# Fitting an antibody to a bacterial DUF488 protein

How can an antibody grip both a polar, charged loop and a helical surface that mixes leucines with basic side chains? This site on a bacterial DUF488 domain-containing protein presents both to an antibody Fv.

Target sequence: MVESVSSRSKSLVDVFTAQFQYSGSDRLDITVKGQDPLGRYFAPSWYLVNEFKYRGLSKSKYKETYLLLMIKSREKHSQEWKELLARDKVTLVCFCKAGTFCHRLLLANFLEELGAVYKGERRLRDVR

Starting Fv, heavy chain (HC) and light chain (LC): VH: QVQLQQSGAELARPGASVKLSCKASGYTFTRYDYNWVKQRTGQGLEWIGEINLVAGFEYYNEKFKGKATLTADKSSSTAYMQLSSLTSEDSAVYFCTRTPSSKTTDPDPGEYWGQGTLVTVSA VL: QAVVTQESALTTSPGETVTLTCRSSTGAVTRRKPANWVQEKPDHLFTGLIGGTTNRYPGVPARFSGSLIGDKAALTITGAQTEDEAIYFCALVTVTQTVFGGGTKLTVL

In silico complex, binder last:
């Protein structure tokens, strides 16, 4: 079935999410301590993670702050964002379990607002 | 009604620059992407680049990096292409086109073309 | 860079069905790498016909349809009309570039 996009002449990146153990070639590590040269531009700050984990920051405030960080990242690092959006597919990974609150879903939604297509969470057993 | 109105013909000398305009009317300018296309006399079409207003980025054919610069003015609903360091190889008709995004739900999401702008470069 | 190949010329007659094809040197046409079809008539009159490989734009006659045939994009004109005599360009589109084919000159006799 052709997607419900009525007239789009092209699609930006297909975005998947997965847990950290995903090992496919389209893996993008967006964790705070990750060493991915592209993924670091999409990670939350260490300060934000500490506020959420240890100082009682709400999920709502975490979401708001993370999205503001992404808006700033997009402005300051436009070439890296263009590179991400031009890929055929990408799988965003972080440490959270599937179905839980996590910045990989926040980023996937933000990328959809820019024209990317979210394809869902990959199951770990399918990616050994 | 959807319309892309391009600026008038340009006559320029080698080494000069020209800035072509493409004014949109009849729809929401910022919901679409704008492509620029070159056609030399009796030749096919050559894509120059795209300005993607939804994502806020520009993409260029490698052949035109450094030659073409794409911009847009949202307040006047106008896309621009500047051609720099003109040579006789730049003599052509240049078109702007509107391309829909994957998020467009407009009743008329069609690909519309401007009427073209002739650029002539001669010594 | 990819090369997009189209038939250089095709001849048909009014009422006949004709199919134009479009193939990339670097891969298959897909949902993510669609083909667009554009008609050029004299004096640089360009009309977008098909976007996203299969989607006919509003106002385009129903005799025009876009499809995939194997790894190629196709434009089919079912019941060609004399006013369909034109040059038809295919464009293969990715996020970072658009590549036009050389165009097919369709003659309707």
């Amino acid at each position: 079935m052709v997607e419900s996009v009525s007239s789009r002449s092209k699609s930006l990146v297909d975005v998947f999410t997965a847990q950290f153990q995903y090992s496919g070639s389209d893996r993008l590590d967006i964790t705070v301590k990750g060493q991915d040269p592209l993924g670091r531009y999409f990670a939350p700050s260490w300060y934000l993670v500490n506020e959420f984990k240890y100082r009682g920051l709400s999920k709502s405030k975490y979401k708001e702050t993370y999205l503001l960080l992404m808006i700033k990242s997009r402005e300051k690092h436009s070439q890296e964002w263009k590179e991400l959006l031009a890929r055929d597919k990408v799988t965003l990974v972080c440490f959270c379990k599937a179905g839980t609150f996590c910045h990989r879903l926040l980023l996937a939604n933000f990328l959809e607002e820019l024209g990317a297509v979210y394809k869902g969470e990959r199951r770990l057993r399918d990616v050994r | 009604q959807v319309q892309l109105q391009q600026s008038g013909a340009e006559l320029a000398r080698p080494g000069a620059s020209v800035k072509l305009s493409c004014k949109a009317s009849g729809y929401t300018f910022t919901r679409y992407d704008y492509n620029w296309v070159k056609q030399r006399t009796g030749q096919g079409l050559e894509w120059i680049g795209e300005i993607n207003l939804v994502a806020g980025f520009e993409y260029y054919n490698e052949k035109f990096k450094g030659k073409a610069t794409l911009t847009a003015d949202k307040s006047s609903s106008t896309a621009y292409m500047q051609l720099s360091s003109l040579t006789s190889e730049d003599s052509a008709v240049y078109f702007c086109t509107r391309t829909p995004s994957s998020k467009t739900t407009d009743p008329d999401p069609g690909e519309y073309w401007g009427q073209g702008t002739l650029v002539t470069v001669s010594a | 860079q990819a090369v997009v190949t189209q038939e250089s010329a095709l001849t048909t007659s009014p009422g006949e069905t004709v199919t134009l094809t479009c193939r990339s040197s670097t891969g298959a046409v897909t949902r993510r790498k669609p083909a667009n079809w554009v008609q050029e008539k004299p004096d640089h009159l360009f009309t977008g016909l098909i976007g996203g490989t299969t989607n006919r734009y509003p106002g385009v006659p129903a005799r025009f349809s876009g499809s995939l045939i194997g790894d190629k994009a196709a434009l089919t004109i079912t019941g060609a009309q004399t006013e369909d005599e034109a040059i038809y360009f295919c464009a293969l589109v990715t996020v970072t570039q658009t590549v036009f084919g050389g165009g097919t000159k369709l003659t309707v006799l």

Numbering runs sequentially along each chain, without an antibody scheme. Binder residues carry HC or LC, and all others are the target's. Every structure and binding change here is a computational prediction, unconfirmed by experiment. Each mutant is compared with the parent, the best design up to that point.

## Charged side chains of the target

What does LC R31S do? Predicted affinity falls sharply. LC Arg31 forms a salt bridge with Asp14, although it also lies near the like-charged Lys119. The mutant cannot be placed reliably, which suggests that the bridge outweighs any repulsion.

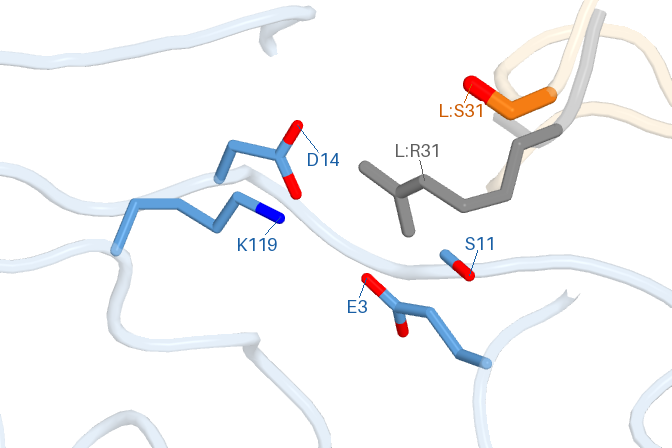
LC R31S is overlaid on the parent's pose near Asp14 and Lys119, with the old side chain gray, the new one orange and target residues blue. Each close-up shows one of several predicted models, with close polar atoms joined by dashes; the discussion ignores those that don't recur across predictions.

How does HC S101D fare? It ranks far worse. HC Ser101 rests against Arg8, so an aspartate might seem a natural partner, but the mutant has no dependable binding pose. A nearby opposite charge evidently does not guarantee a usable salt bridge.

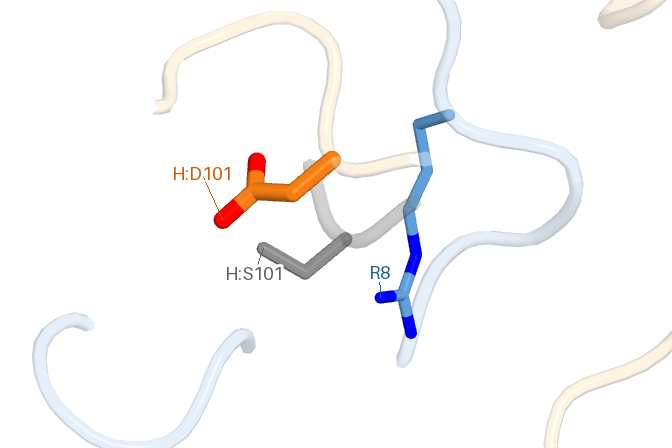
HC S101D is overlaid on the parent's pose beside Arg8.

What follows from HC Y59H? The replacement is predicted to be strongly deleterious. HC Tyr59 lies against Lys82, and with histidine the complex becomes uncertain. The smaller, more polar ring may cover the lysine's hydrocarbon stem less well.

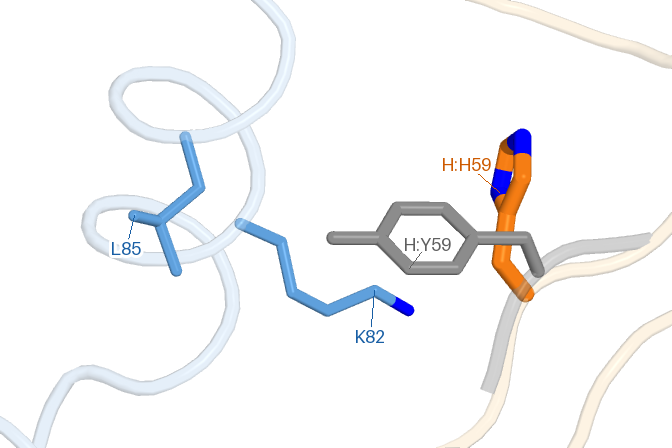
HC Y59H is overlaid on the parent's pose near Lys82 and Leu85.

## The N-terminal loop and its surroundings

What is the effect of LC V93I? Predicted affinity rises, and this mutant becomes the parent. Both side chains contact Lys10, and isoleucine's extra carbon may improve the fit. Elsewhere, HC Lys103 gains a hydrogen bond to the Glu112 backbone, while LC Pro34 leaves Ser9 and LC Tyr57 leaves Ser7, so the benefit need not be local.

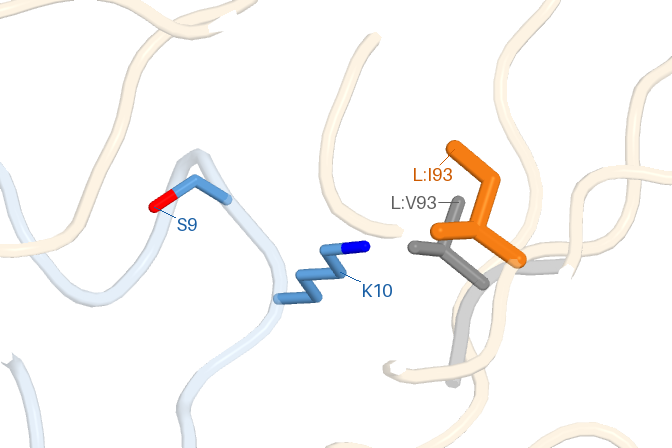
LC V93I is shown with Ser9 and Lys10.

Where does LC N55K rank? It is predicted to be neutral, and the parent stays. LC Asn55 hydrogen-bonds to the Ser7 backbone and touches Arg8, whereas lysine only grazes Ser6. Those asparagine contacts appear dispensable.

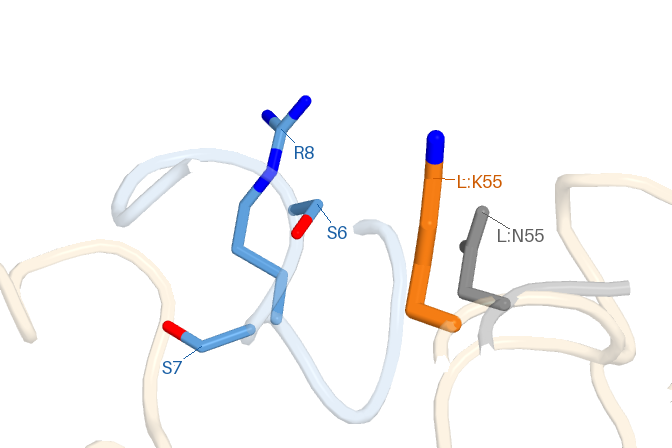
LC N55K is shown with Ser6, Ser7 and Arg8.

What happens with HC P100E? Predicted affinity drops steeply. HC Pro100 sits against Ser9, and the glutamate mutant finds no trustworthy pose. Proline restricts the backbone, so the replacement may loosen CDR-H3 while adding a charge that is costly to bury.

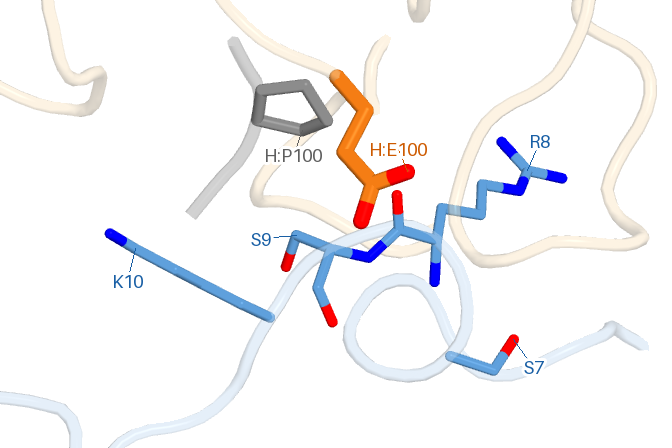
HC P100E is overlaid on the parent's pose beside Ser7, Arg8, Ser9 and Lys10.

How does HC S102T compare with the parent? It ranks much worse. HC Ser102 hydrogen-bonds to the Gly115 backbone. Threonine keeps the hydroxyl, yet its complex cannot be modelled with confidence, perhaps because the added methyl crowds the site.

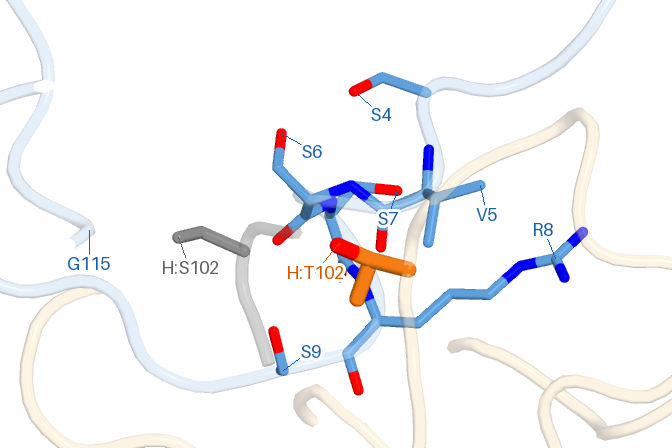
HC S102T is overlaid on the parent's pose near Arg8 and Gly115.

What comes of LC K33F? It is predicted to be highly deleterious. LC Lys33 makes no lasting contact with the target, so lost contacts do not explain why the pose becomes unreliable. A bulky ring might disturb CDR-L1, which also carries LC Arg31 and LC Arg32.

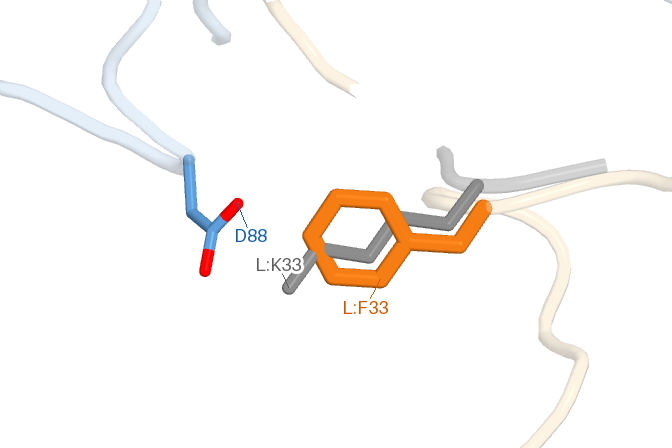
LC K33F is overlaid on the parent's pose near Asp88.

## The helical face

What does HC F57Q change? Predicted affinity falls a long way. HC Phe57 nestles among Arg74, Ser78, Trp81, Lys82 and Leu85, and the mutant has no convincing pose. A flexible amide probably cannot replace the broad nonpolar face of the ring.

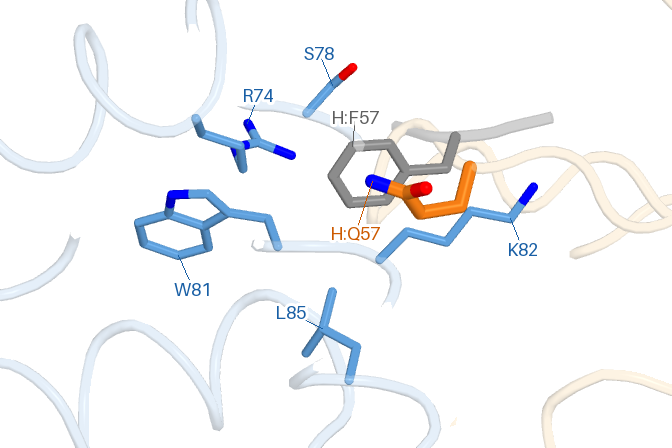
HC F57Q is shown with Arg74, Ser78, Trp81, Lys82 and Leu85.

How does HC Y59R perform? It ranks far below the parent, with no reliable placement. Arginine would put a positive charge where tyrosine meets Lys82. Since histidine also fares badly, losing the tyrosine ring is the simpler shared explanation, and repulsion may add to it.

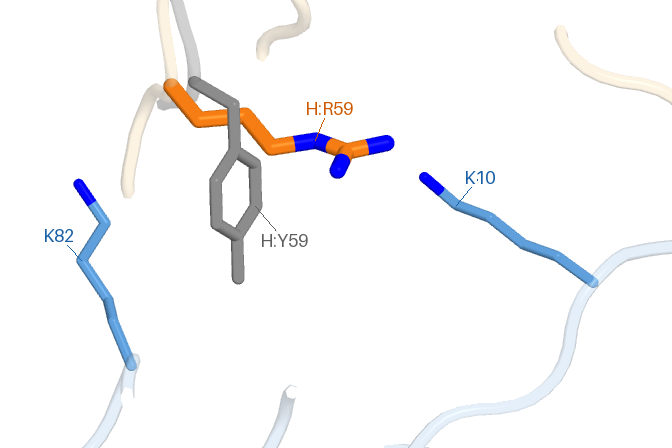
HC Y59R is overlaid on the parent's pose near Lys10 and Lys82.

What results from HC A55Q? Predicted affinity rises markedly, and the replacement is carried forward. HC Ala55 offers a backbone hydrogen bond to Arg74, whereas the glutamine's contact is with Leu85. Its longer side chain plausibly fills space that alanine leaves empty. HC Pro100 also gains contact with Ser7, while LC Ile93 loses Lys10.

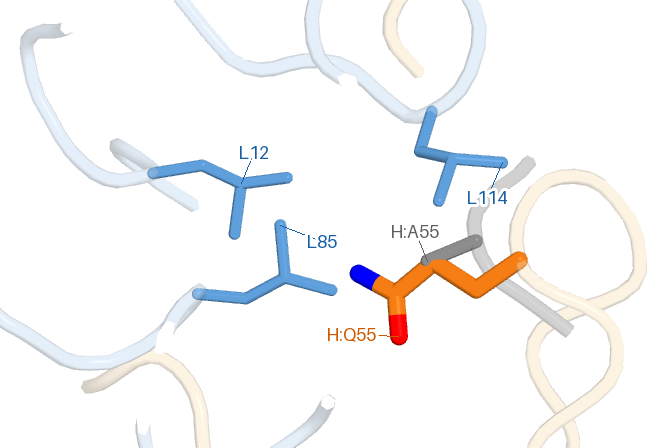
HC A55Q is shown with Leu12, Leu85 and Leu114.

## CDR-L1

What is the outcome of LC K33N? It is predicted to be beneficial and joins the parent. Neither side chain holds the target consistently, but two salt bridges appear elsewhere: LC Arg31 with Asp88, and HC Lys103 with Glu113. The effect is probably indirect. Removing the charge is not enough, given the phenylalanine result, so a small polar residue may simply suit this loop.

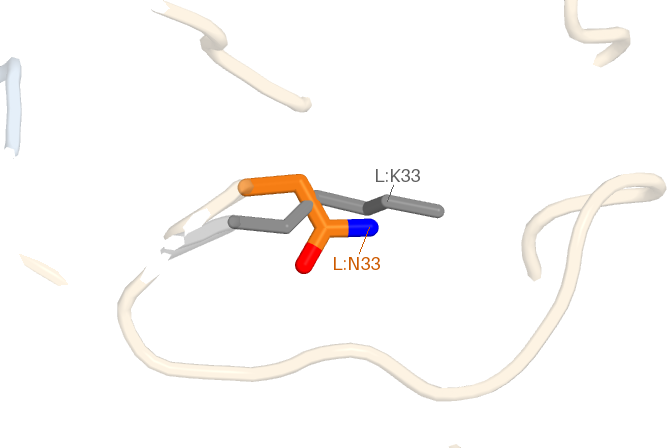
LC K33N is shown with no target residue close enough to draw.

## CDR-H2

How does HC N52K turn out? Predicted affinity falls heavily. HC Asn52 only brushes Lys10, but lysine brings a like charge close to it, and repulsion is the likely cause. The pose shifts: LC Pro34 gains Ser9, but HC Pro100 leaves Ser7, and hydrogen bonds from LC Arg32 to Ser11 and from LC Asn55 to the Ser6 backbone disappear.

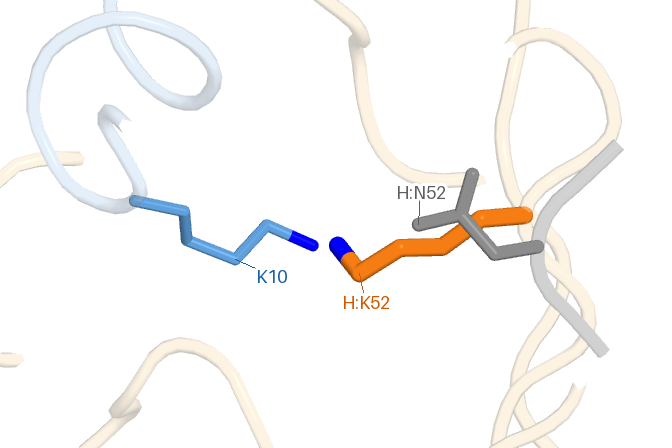
HC N52K is shown beside Lys10.

What does HC Q55A do in this parent? It ranks worse, so glutamine stays. Both residues make the backbone hydrogen bond to Arg74 here, but only glutamine reaches Leu85, which supports side-chain packing as the source of its advantage. LC Val95 also loses Leu85, and LC Ile93 loses Ser9.

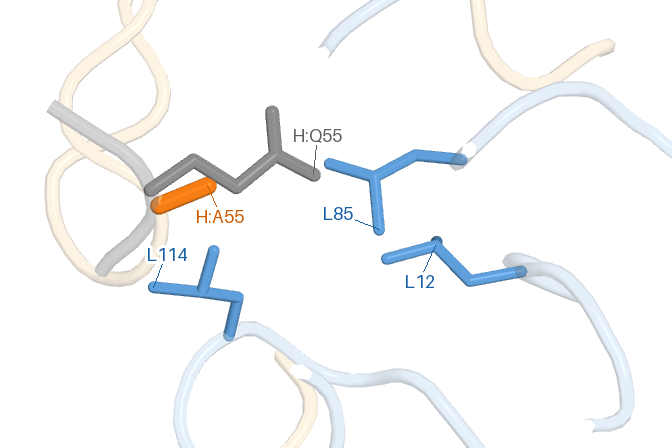
HC Q55A is shown with Leu12, Leu85 and Leu114.

## The whole interface

The best design combines LC V93I, HC A55Q and LC K33N. It ranks far better than the start, and its interface is predicted with confidence.

Its sequence: VH: QVQLQQSGAELARPGASVKLSCKASGYTFTRYDYNWVKQRTGQGLEWIGEINLVQGFEYYNEKFKGKATLTADKSSSTAYMQLSSLTSEDSAVYFCTRTPSSKTTDPDPGEYWGQGTLVTVSA VL: QAVVTQESALTTSPGETVTLTCRSSTGAVTRRNPANWVQEKPDHLFTGLIGGTTNRYPGVPARFSGSLIGDKAALTITGAQTEDEAIYFCALITVTQTVFGGGTKLTVL

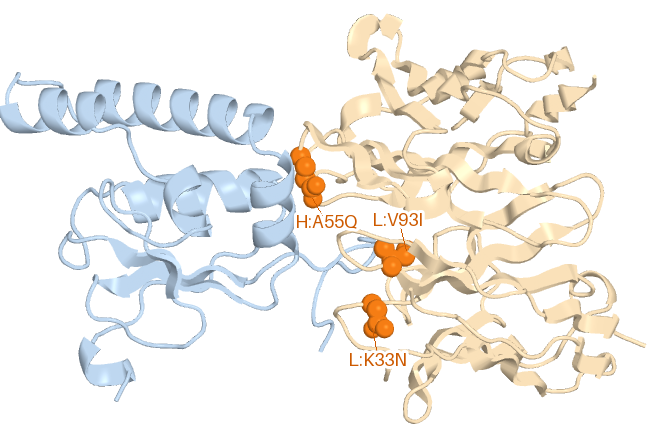
The whole complex shows the target in pale blue and the binder in pale orange, with side chains that differ from the start as orange spheres.

On the helical face, the predictions favor aromatic rings at HC Phe57 and HC Tyr59, and the reach of HC Gln55 toward Leu85. Along the N-terminal loop, they favor nonpolar LC Ile93, rigid HC Pro100 and small serines at HC 101 and 102, while LC 55 tolerates lysine.

Charges appear to need precise partners. LC Arg31 and LC Arg32 engage Asp14 and Asp88, HC Glu50 pairs with Lys10, and HC Lys103 pairs with Glu113, although only LC Arg31 among these is probed by a replacement. Beside the arginines, asparagine is preferred at LC 33.

The predictions disfavor positive charge near Lys10 or Lys82, acids at HC 100 or 101, branching at HC 102, a bulky ring at LC 33, and polar substitutes for the two aromatics that meet the helix.